A methionine on one of the target's helices sat in the middle of this site, with binder side chains gathered around it. The target was a DUF4440 domain-containing protein from Geodermatophilaceae, possibly just one domain of it, and the starting design was a 64-residue minibinder. Every structure here was modelled, and every effect on binding was predicted by computation rather than measured.

Target: MSRSHVDALNATLTQALEKNDSGLLASIYSPDARLLPPGSDPATGQGIQAYWQSVMDMGVTGGRLETVSLEERDDLAVEEGRYEMQVGSEVVDEGKYVVVHRRQPDGDWKLAIDIWNSNQSPQTPPTG

Starting design: SMSKAEFLLEIGKKDPEARKIAKEFEDEDGKLSEEKAEKLIKKLQKEMPEQIFRILMANLEANQ

The predicted pose of the binder on its target:
């Protein structure tokens, strides 16, 4: 099974983080894609770029993605993977994801649904 | 190493949404006391997406 298109999209994602380029990052998502971040309502449209820009604004400068499994049929692929988010050389979050990839009318692949959650415990709110 | 207030002011220079929230807590000179910084963190926790806030706090802790 070829997964070169998944590898290319994942490489673009990490490059976009390193370049502080939320436009490049948003470009890997289909126009009707849904981003499903931890503890948040889904983001769509321009909200996807805004979400990733906020990630970068808070200090993320890189990441690492590792595909665990991939099942592909015709115009649909489901990827399970693990991620790390980095501030400089420090890993500040790590977890796992599921991404639905969909082939577009022009033949290119895009992310259609992107859901993840952290392996870290949620931060406790300050008491008082 | 930055104080909590200094760190939050630097984030507001980068992120327009954080800047909007932070303005309620800055004095007339654009400065932020450490007491006000604590209140700002509580407000950000309420208004930011959960993961964005977690990243902010992880970065803040790394700077102390």
């Amino acid at each position: 099974m070829s997964r070169s298109h998944v590898d290319a999209l994942n490489a673009t994602l990490t490059q976009a983080l390193e370049k502080n380029d939320s436009g490049l990052l948003a470009s890997i998502y289909s126009p009707d894609a849904r981003l499903l971040p931890p503890g948040s309502d889904p983001a769509t449209g321009q909200g996807i770029q805004a979400y990733w820009q906020s990630v970068m604004d808070m200090g993320v400068t890189g990441g690492r993605l590792e595909t665990v499994s991939l099942e592909e049929r015709d115009d649909l692929a489901v990827e399970e993977g693990r991620y790390e988010m980095q501030v400089g050389s420090e890993v500040v979050d790590e977890g796992k994801y599921v991404v639905v990839h969909r082939r577009q009318p022009d033949g290119d692949w895009k992310l259609a649904i992107d859901i993840w959650n952290s392996n870290q415990s949620p931060q406790t709110p300050p008491t008082g | 190493s930055m104080s909590k207030a200094e760190f939050l002011l630097e984030i507001g220079k980068k992120d327009p949404e954080a800047r909007k929230i932070a303005k309620e807590f800055e004095d007339e000179d654009g400065k932020l006391s450490e007491e006000k910084a604590e209140k700002l963190i509580k407000k950000l926790q309420k208004e930011m997406p959960e993961q964005i806030f977690r990243i902010l706090m992880a970065n803040l802790e790394a700077n102390q």

That methionine was the target's M58, and the binder's I11, M48, I52, I55 and L56 all lay against it. The binder's fourth helix also reached the target's strands and its proline-rich tail. All substitutions below were in the binder, each mutant being built on and compared with the current lead, initially the starting design.

The first mutant combined P49Y and N59M. P49, in the loop before helix 4, had rested on the target's Y51, while N59 hydrogen-bonded to the backbone of the target's M58. The pair was expected to reduce affinity sharply. No reliable binding arrangement emerged, so the new contacts were unknown, although a methionine side chain could not have supplied asparagine's hydrogen bond.

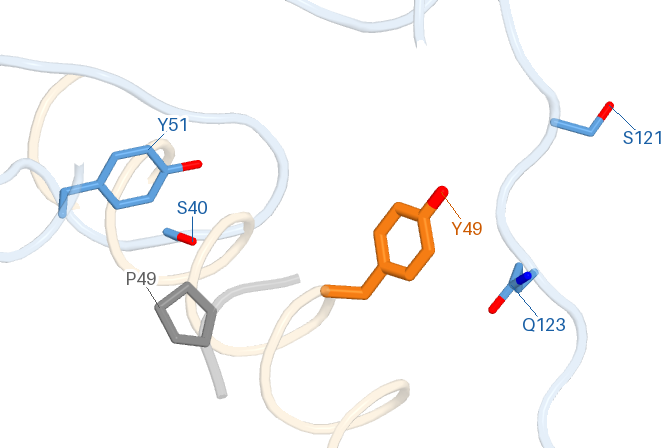
P49Y overlaid on the earlier pose near target S40, Y51, S121 and Q123, with the old side chain gray, the new one orange and target residues blue. Here and below, any dashes link polar atoms that lie close in one sampled model; the discussion ignores those that don't recur across predictions.

Next came K14V, A18R and R54S. K14 and A18 had only grazed the target's D57 and M58, respectively, whereas R54 hydrogen-bonded to its S118, Q120 and S121 backbone. A large drop in affinity was predicted, and the model could not place the binder with confidence. Serine was probably too short to replace arginine in that polar network, but its effect was not isolated.

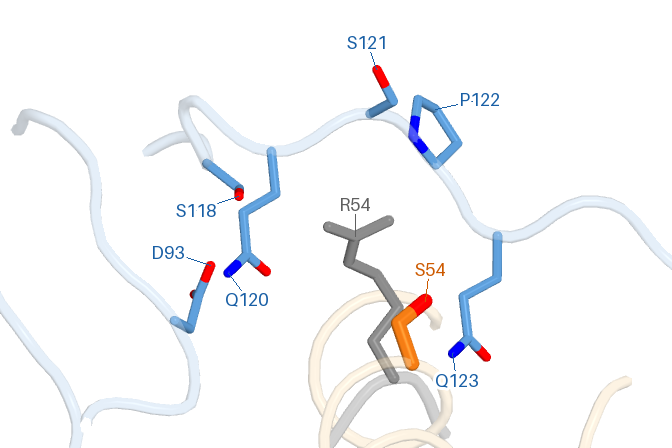
R54S overlaid on the earlier pose near target D93, S118, Q120 and S121.

Q51Y and L56Y introduced tyrosines into helix 4. Q51 had nestled against the target's P38, M85 and W116, hydrogen-bonding to its Y51, D93 and W116, and L56 had touched its M58. This mutant was expected to reduce affinity greatly. Its pose was uncertain; a rigid ring plausibly fitted poorly where glutamine's amide could both donate and accept hydrogen bonds.

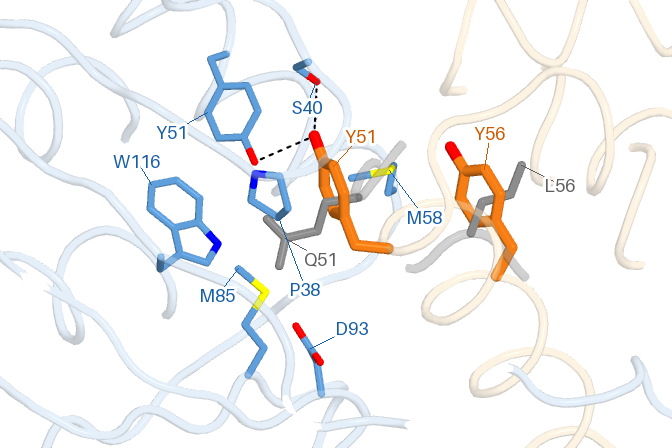
Q51Y and L56Y with target P38, Y51, M58, M85, D93 and W116.

K14R, M48L and M57V followed. M48 had leaned on the target's M58, while K14 and M57 brushed its D57 and Q123, respectively. Conservative as they looked, these substitutions were expected to cost a great deal of affinity. Without a dependable complex, the contacts offered no explanation.

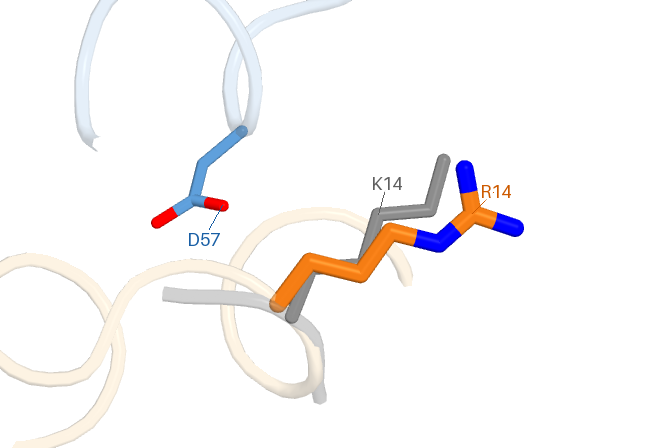
K14R overlaid on the earlier pose beside target D57.

Q45Y was then tried alone, replacing a helix 3 glutamine that lay against P125 in the target's tail. Predicted affinity fell steeply. Aromatic rings often stack well on proline, but this model settled on no convincing pose.

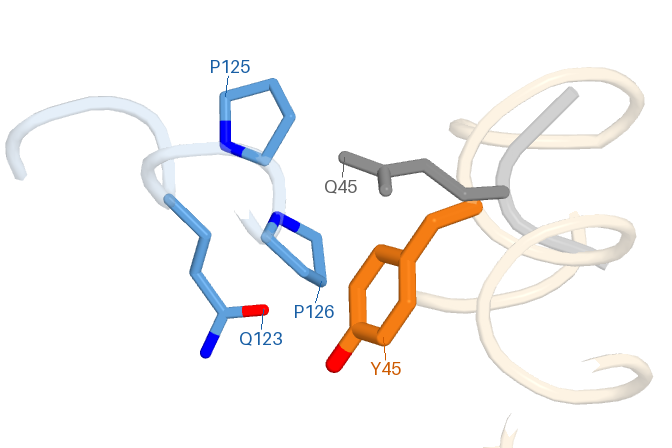
Q45Y overlaid on the earlier pose near target Q123, P125 and P126.

Another mutant carried E50H, M57Y and N59F. E50 and N59 had hydrogen-bonded to the target's backbone at G39 and M58, respectively, and M57 had skimmed its Q123. The expected effect was a severe reduction in affinity, with the binder's placement unresolved. Trading flexible side chains for rings may have cost those backbone bonds.

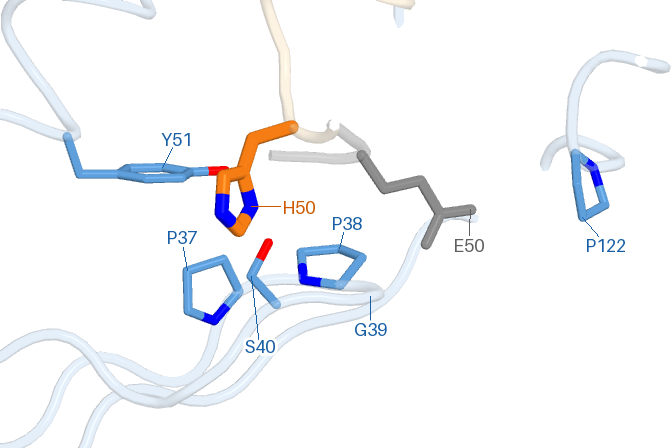
E50H overlaid on the earlier pose near target P38, G39 and S40.

I52L altered a helix 4 residue seated against the target's Y51, S54, V55 and M58. It was expected to enhance affinity, and the mutant became the current lead. Leucine kept the same partners. Elsewhere, the binder's K14 settled against target D57 and its D15 gained a hydrogen bond to target S54, while E50, Q51 and I55 lost some packing. Moving the side chain's branch point probably let the binder sit a little differently on the target helix.

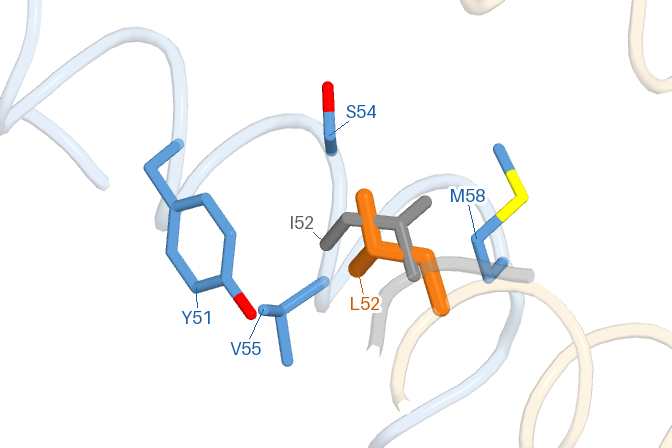
I52L against target Y51, S54, V55 and M58.

On that background came Q45Y, P49D and A62L. Neither Q45 nor A62, near the end of helix 4, now touched the target consistently, and P49 only grazed its G39 and S40. Together they were expected to reduce affinity substantially. No trustworthy pose was available to show why.

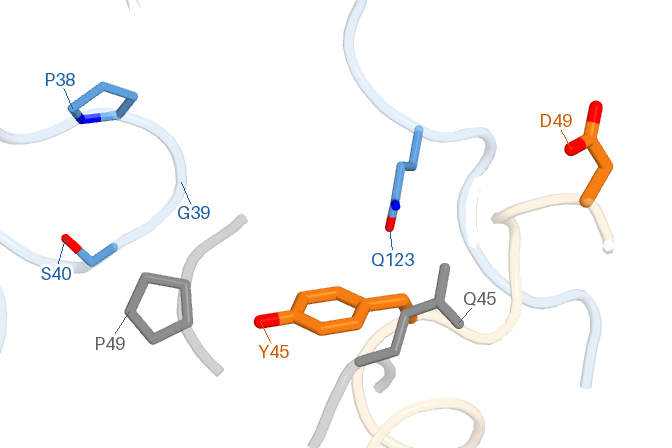
Q45Y and P49D overlaid on the earlier pose near target P38, G39, S40 and Q123.

Q45Y was also tested by itself on the current lead, where the glutamine had no lasting partner. The prediction was for much weaker binding and an ill-defined complex. Evidently L52 was not enough to make this tyrosine useful.

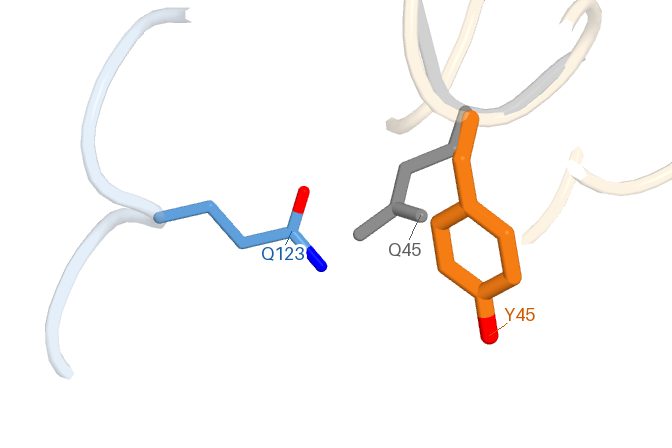
Q45Y overlaid on the earlier pose beside target Q123.

P49D alone replaced the proline at the edge of the target's G39 and S40. It was expected to reduce affinity, even though the aspartate formed a hydrogen bond to target S40. In this background, that bond may not have repaid the loss of proline's stiffness in the loop.

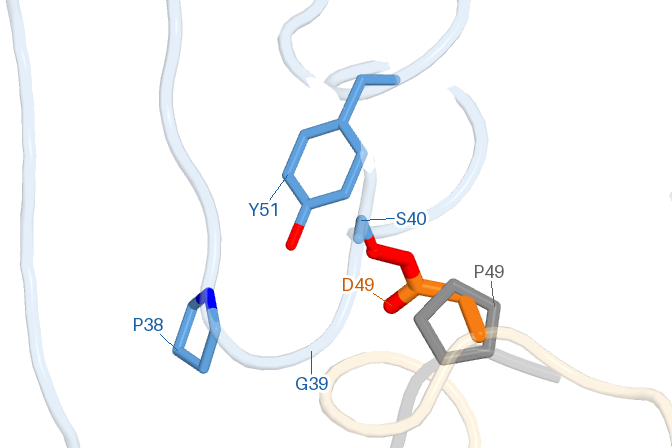
P49D near target P38, G39, S40 and Y51.

Q51Y, F53H and N59T were applied together. Q51 still hydrogen-bonded to the target's Y51, D93 and W116, N59 held its M58 backbone and touched its V87, and F53 had no regular contact. Affinity was expected to suffer heavily. The docking was unreliable, which was consistent with disturbing two polar anchors at once, though neither was tested separately.

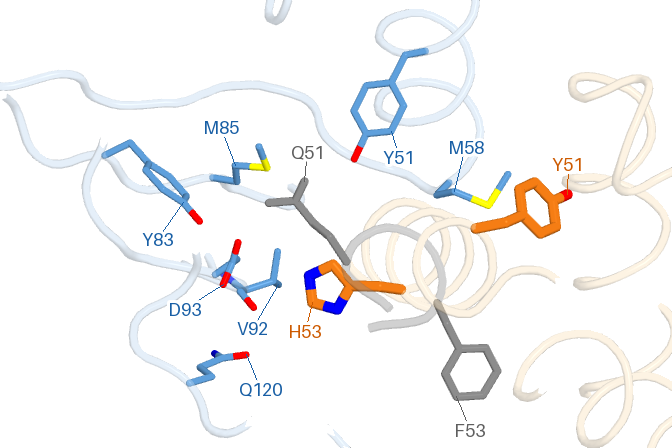
Q51Y and F53H overlaid on the earlier pose near target Y51, Y83, M85 and D93.

The next mutant joined L52M, F53S and N59I. L52 had been lodged against the target helix around V55 and M58, N59 bonded to the backbone there, and F53 lacked a partner. A major loss of affinity was predicted, with no clear binding mode. Isoleucine could not make asparagine's hydrogen bond, and methionine may have filled leucine's place less snugly.

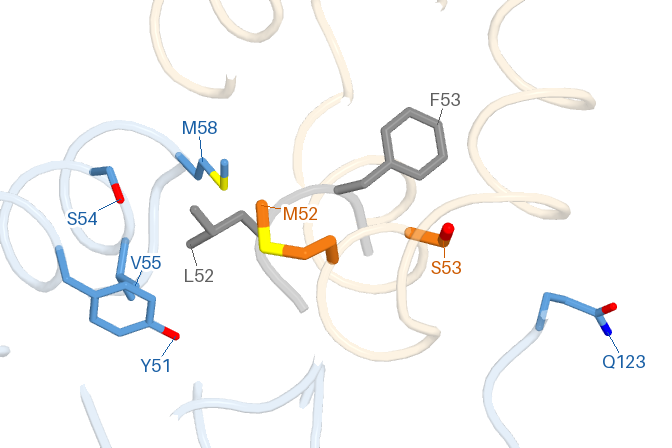
L52M and F53S with target Y51, S54, V55, M58 and Q123.

I41L, Q45A and A62L changed residues in helices 3 and 4 that had no persistent contact with the target. These were expected to reduce affinity drastically. The binder could not be positioned reliably, and no direct contact accounted for that.

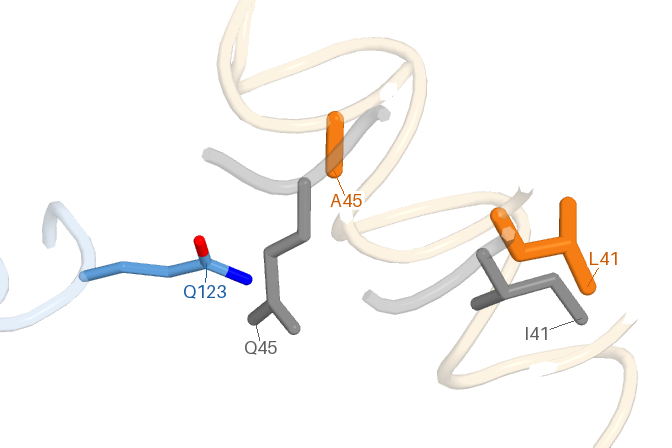
Q45A and I41L overlaid on the earlier pose near target Q123.

A18V was then paired with Q45Y. A18, in helix 2, had only just reached the target's M58, and Q45 remained unengaged. The combination was expected to enhance affinity, and both substitutions passed into the current lead. V18 now pressed on target M58, while Y45 lay along the tail from Q123 to P126. The binder's I41, Q51 and R54 also gained packing against target P126, W116 and D93, respectively. Since Q45Y alone had fared badly on the same background, valine seemed to make the difference, perhaps by steadying a pose in which the ring could meet the prolines. A18V was never tested alone.

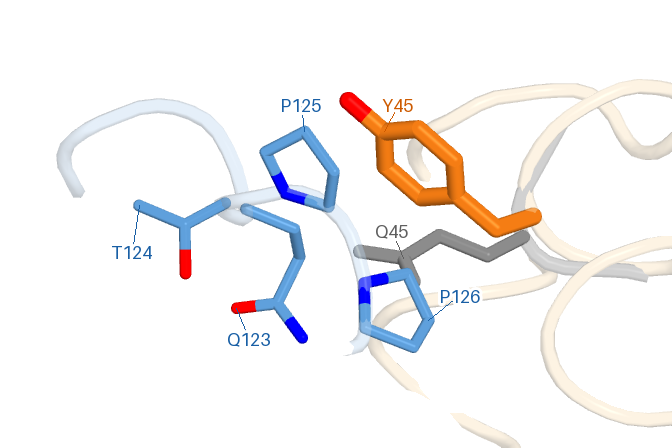
Q45Y alongside target Q123, T124, P125 and P126.

P49R and L52M came next, replacing the proline near the target's G39 and S40 and the leucine against its helix. Much lower affinity was expected, and the complex was poorly defined. Both mutants containing M52 had fared this way, hinting that leucine's branched shape mattered, but each carried other changes.

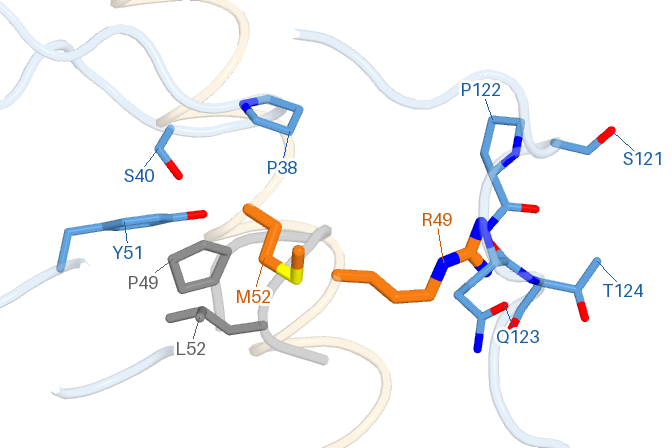
L52M and P49R overlaid on the earlier pose near target P38, S40, Y51 and Q123.

A62L on its own enlarged an alanine that had no stable contact with the target. This was expected to reduce affinity markedly. The binder adopted a different pose in which the leucine also found no partner, so local contacts did not explain the shift.

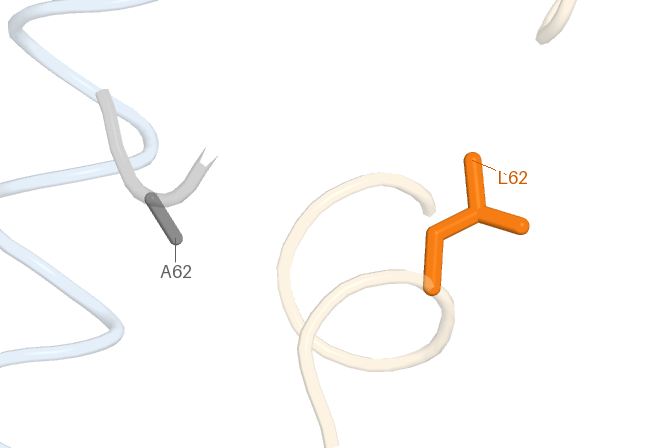
A62L with the old binder overlaid on the new pose and no target residue close enough to draw.

E17K, P49D and A62L were then combined. E17 in helix 2 and A62 had no consistent target partners, and P49 lightly touched the target's G39 and S40. The trio was expected to enhance affinity and became the current lead. L62 now rested on the target's V87 and E90, D49 brushed its S40 and Y51, and K17 stayed clear. The binder's E50 gained packing on target P38 and G39, and I55 on target V55, although Q51 lost its hydrogen bond to target Y51 and its packing against W116. P49D and A62L had each been unfavorable alone, so the gain apparently depended on context. The charge reversal at position 17 may have helped indirectly, but it was not isolated.

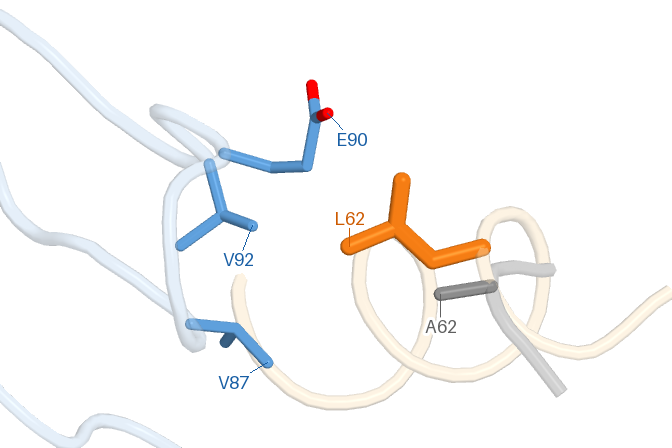
A62L beside target V87, E90 and V92.

I11Q and L62V altered the helix 1 isoleucine touching the target's M58 and the leucine touching its V87 and E90. The pair was expected to reduce affinity by a wide margin. Q11 hydrogen-bonded to the backbone of target D57 instead of contacting M58, and V62 reached only E90. The binder's D49 gained a bond to target S40, while D15 and E50 lost some packing. The new polar bonds probably could not make up for the missing hydrophobic contact.

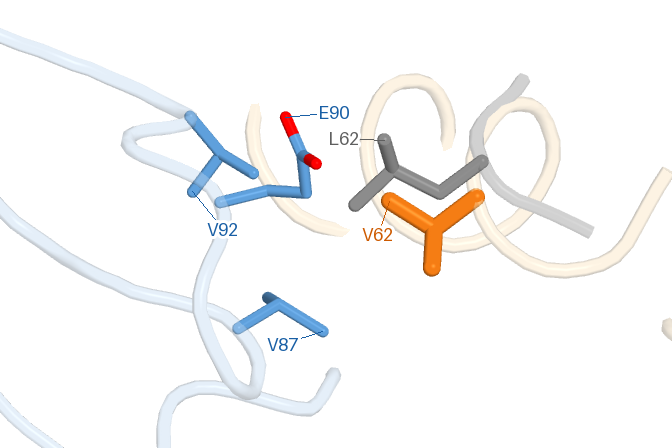
L62V beside target V87, E90 and V92.

Y45V and L62A shrank the tyrosine lying along the target's tail and the leucine on its V87 and E90. Predicted affinity dropped a long way. V45 retained only target P125 and A62 scarcely reached E90, while the binder's K42 lost target P126 and its E50 lost P38 and G39. The smaller side chains likely covered too little surface, though their separate shares were unknown.

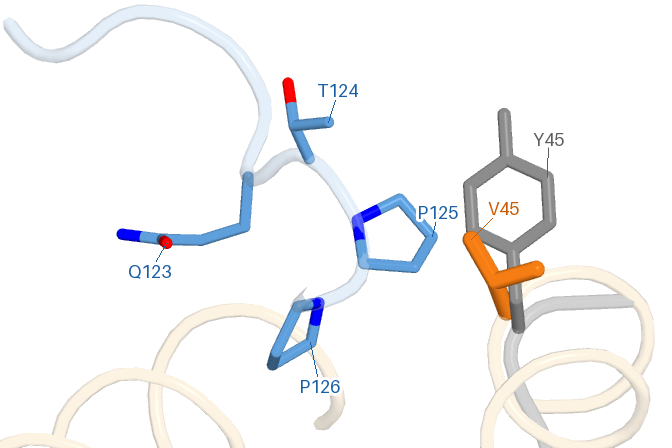
Y45V alongside target Q123, T124, P125 and P126.

The best design overall therefore carried E17K, A18V, Q45Y, P49D, I52L and A62L. Its interface was modelled with confidence, and it was expected to have far higher affinity than the starting design.

Final design: SMSKAEFLLEIGKKDPKVRKIAKEFEDEDGKLSEEKAEKLIKKLYKEMDEQLFRILMANLELNQ

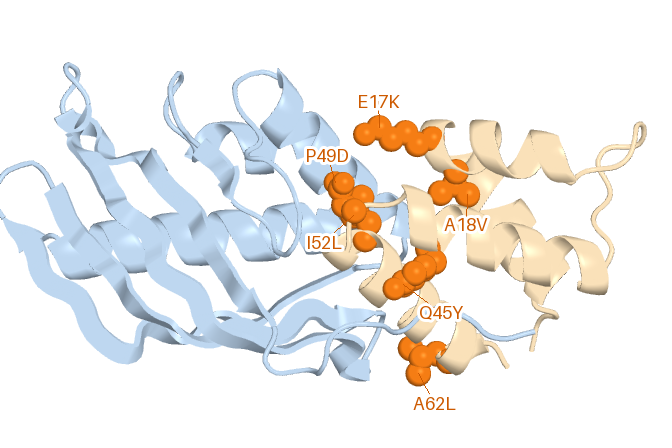
The final complex, with the target pale blue, the binder pale orange and side chains that differ from the start as orange spheres.

The predictions favored a hydrophobic collar around the target's M58, formed by the binder's I11, V18, M48, L52, I55 and L56, with leucine preferred over isoleucine at 52. They also favored keeping the binder's polar anchors: Q51 bonded to target D93 and W116, R54 forming a salt bridge with D93 and bonds to Q120 and the S121 backbone, and N59 holding the M58 backbone. Every mutant that replaced an anchor fared badly, though always with other substitutions present.

At the edges, the models favored an aromatic ring at binder position 45 along the target's proline-rich tail and a leucine at 62 against its V87 and E90. Both needed company, with Y45 arriving alongside V18, and L62 alongside K17 and D49. The predictions argued against adding those large side chains alone, shrinking them once seated, putting rings in place of the polar anchors, or trading hydrophobic cover of M58 for an extra hydrogen bond.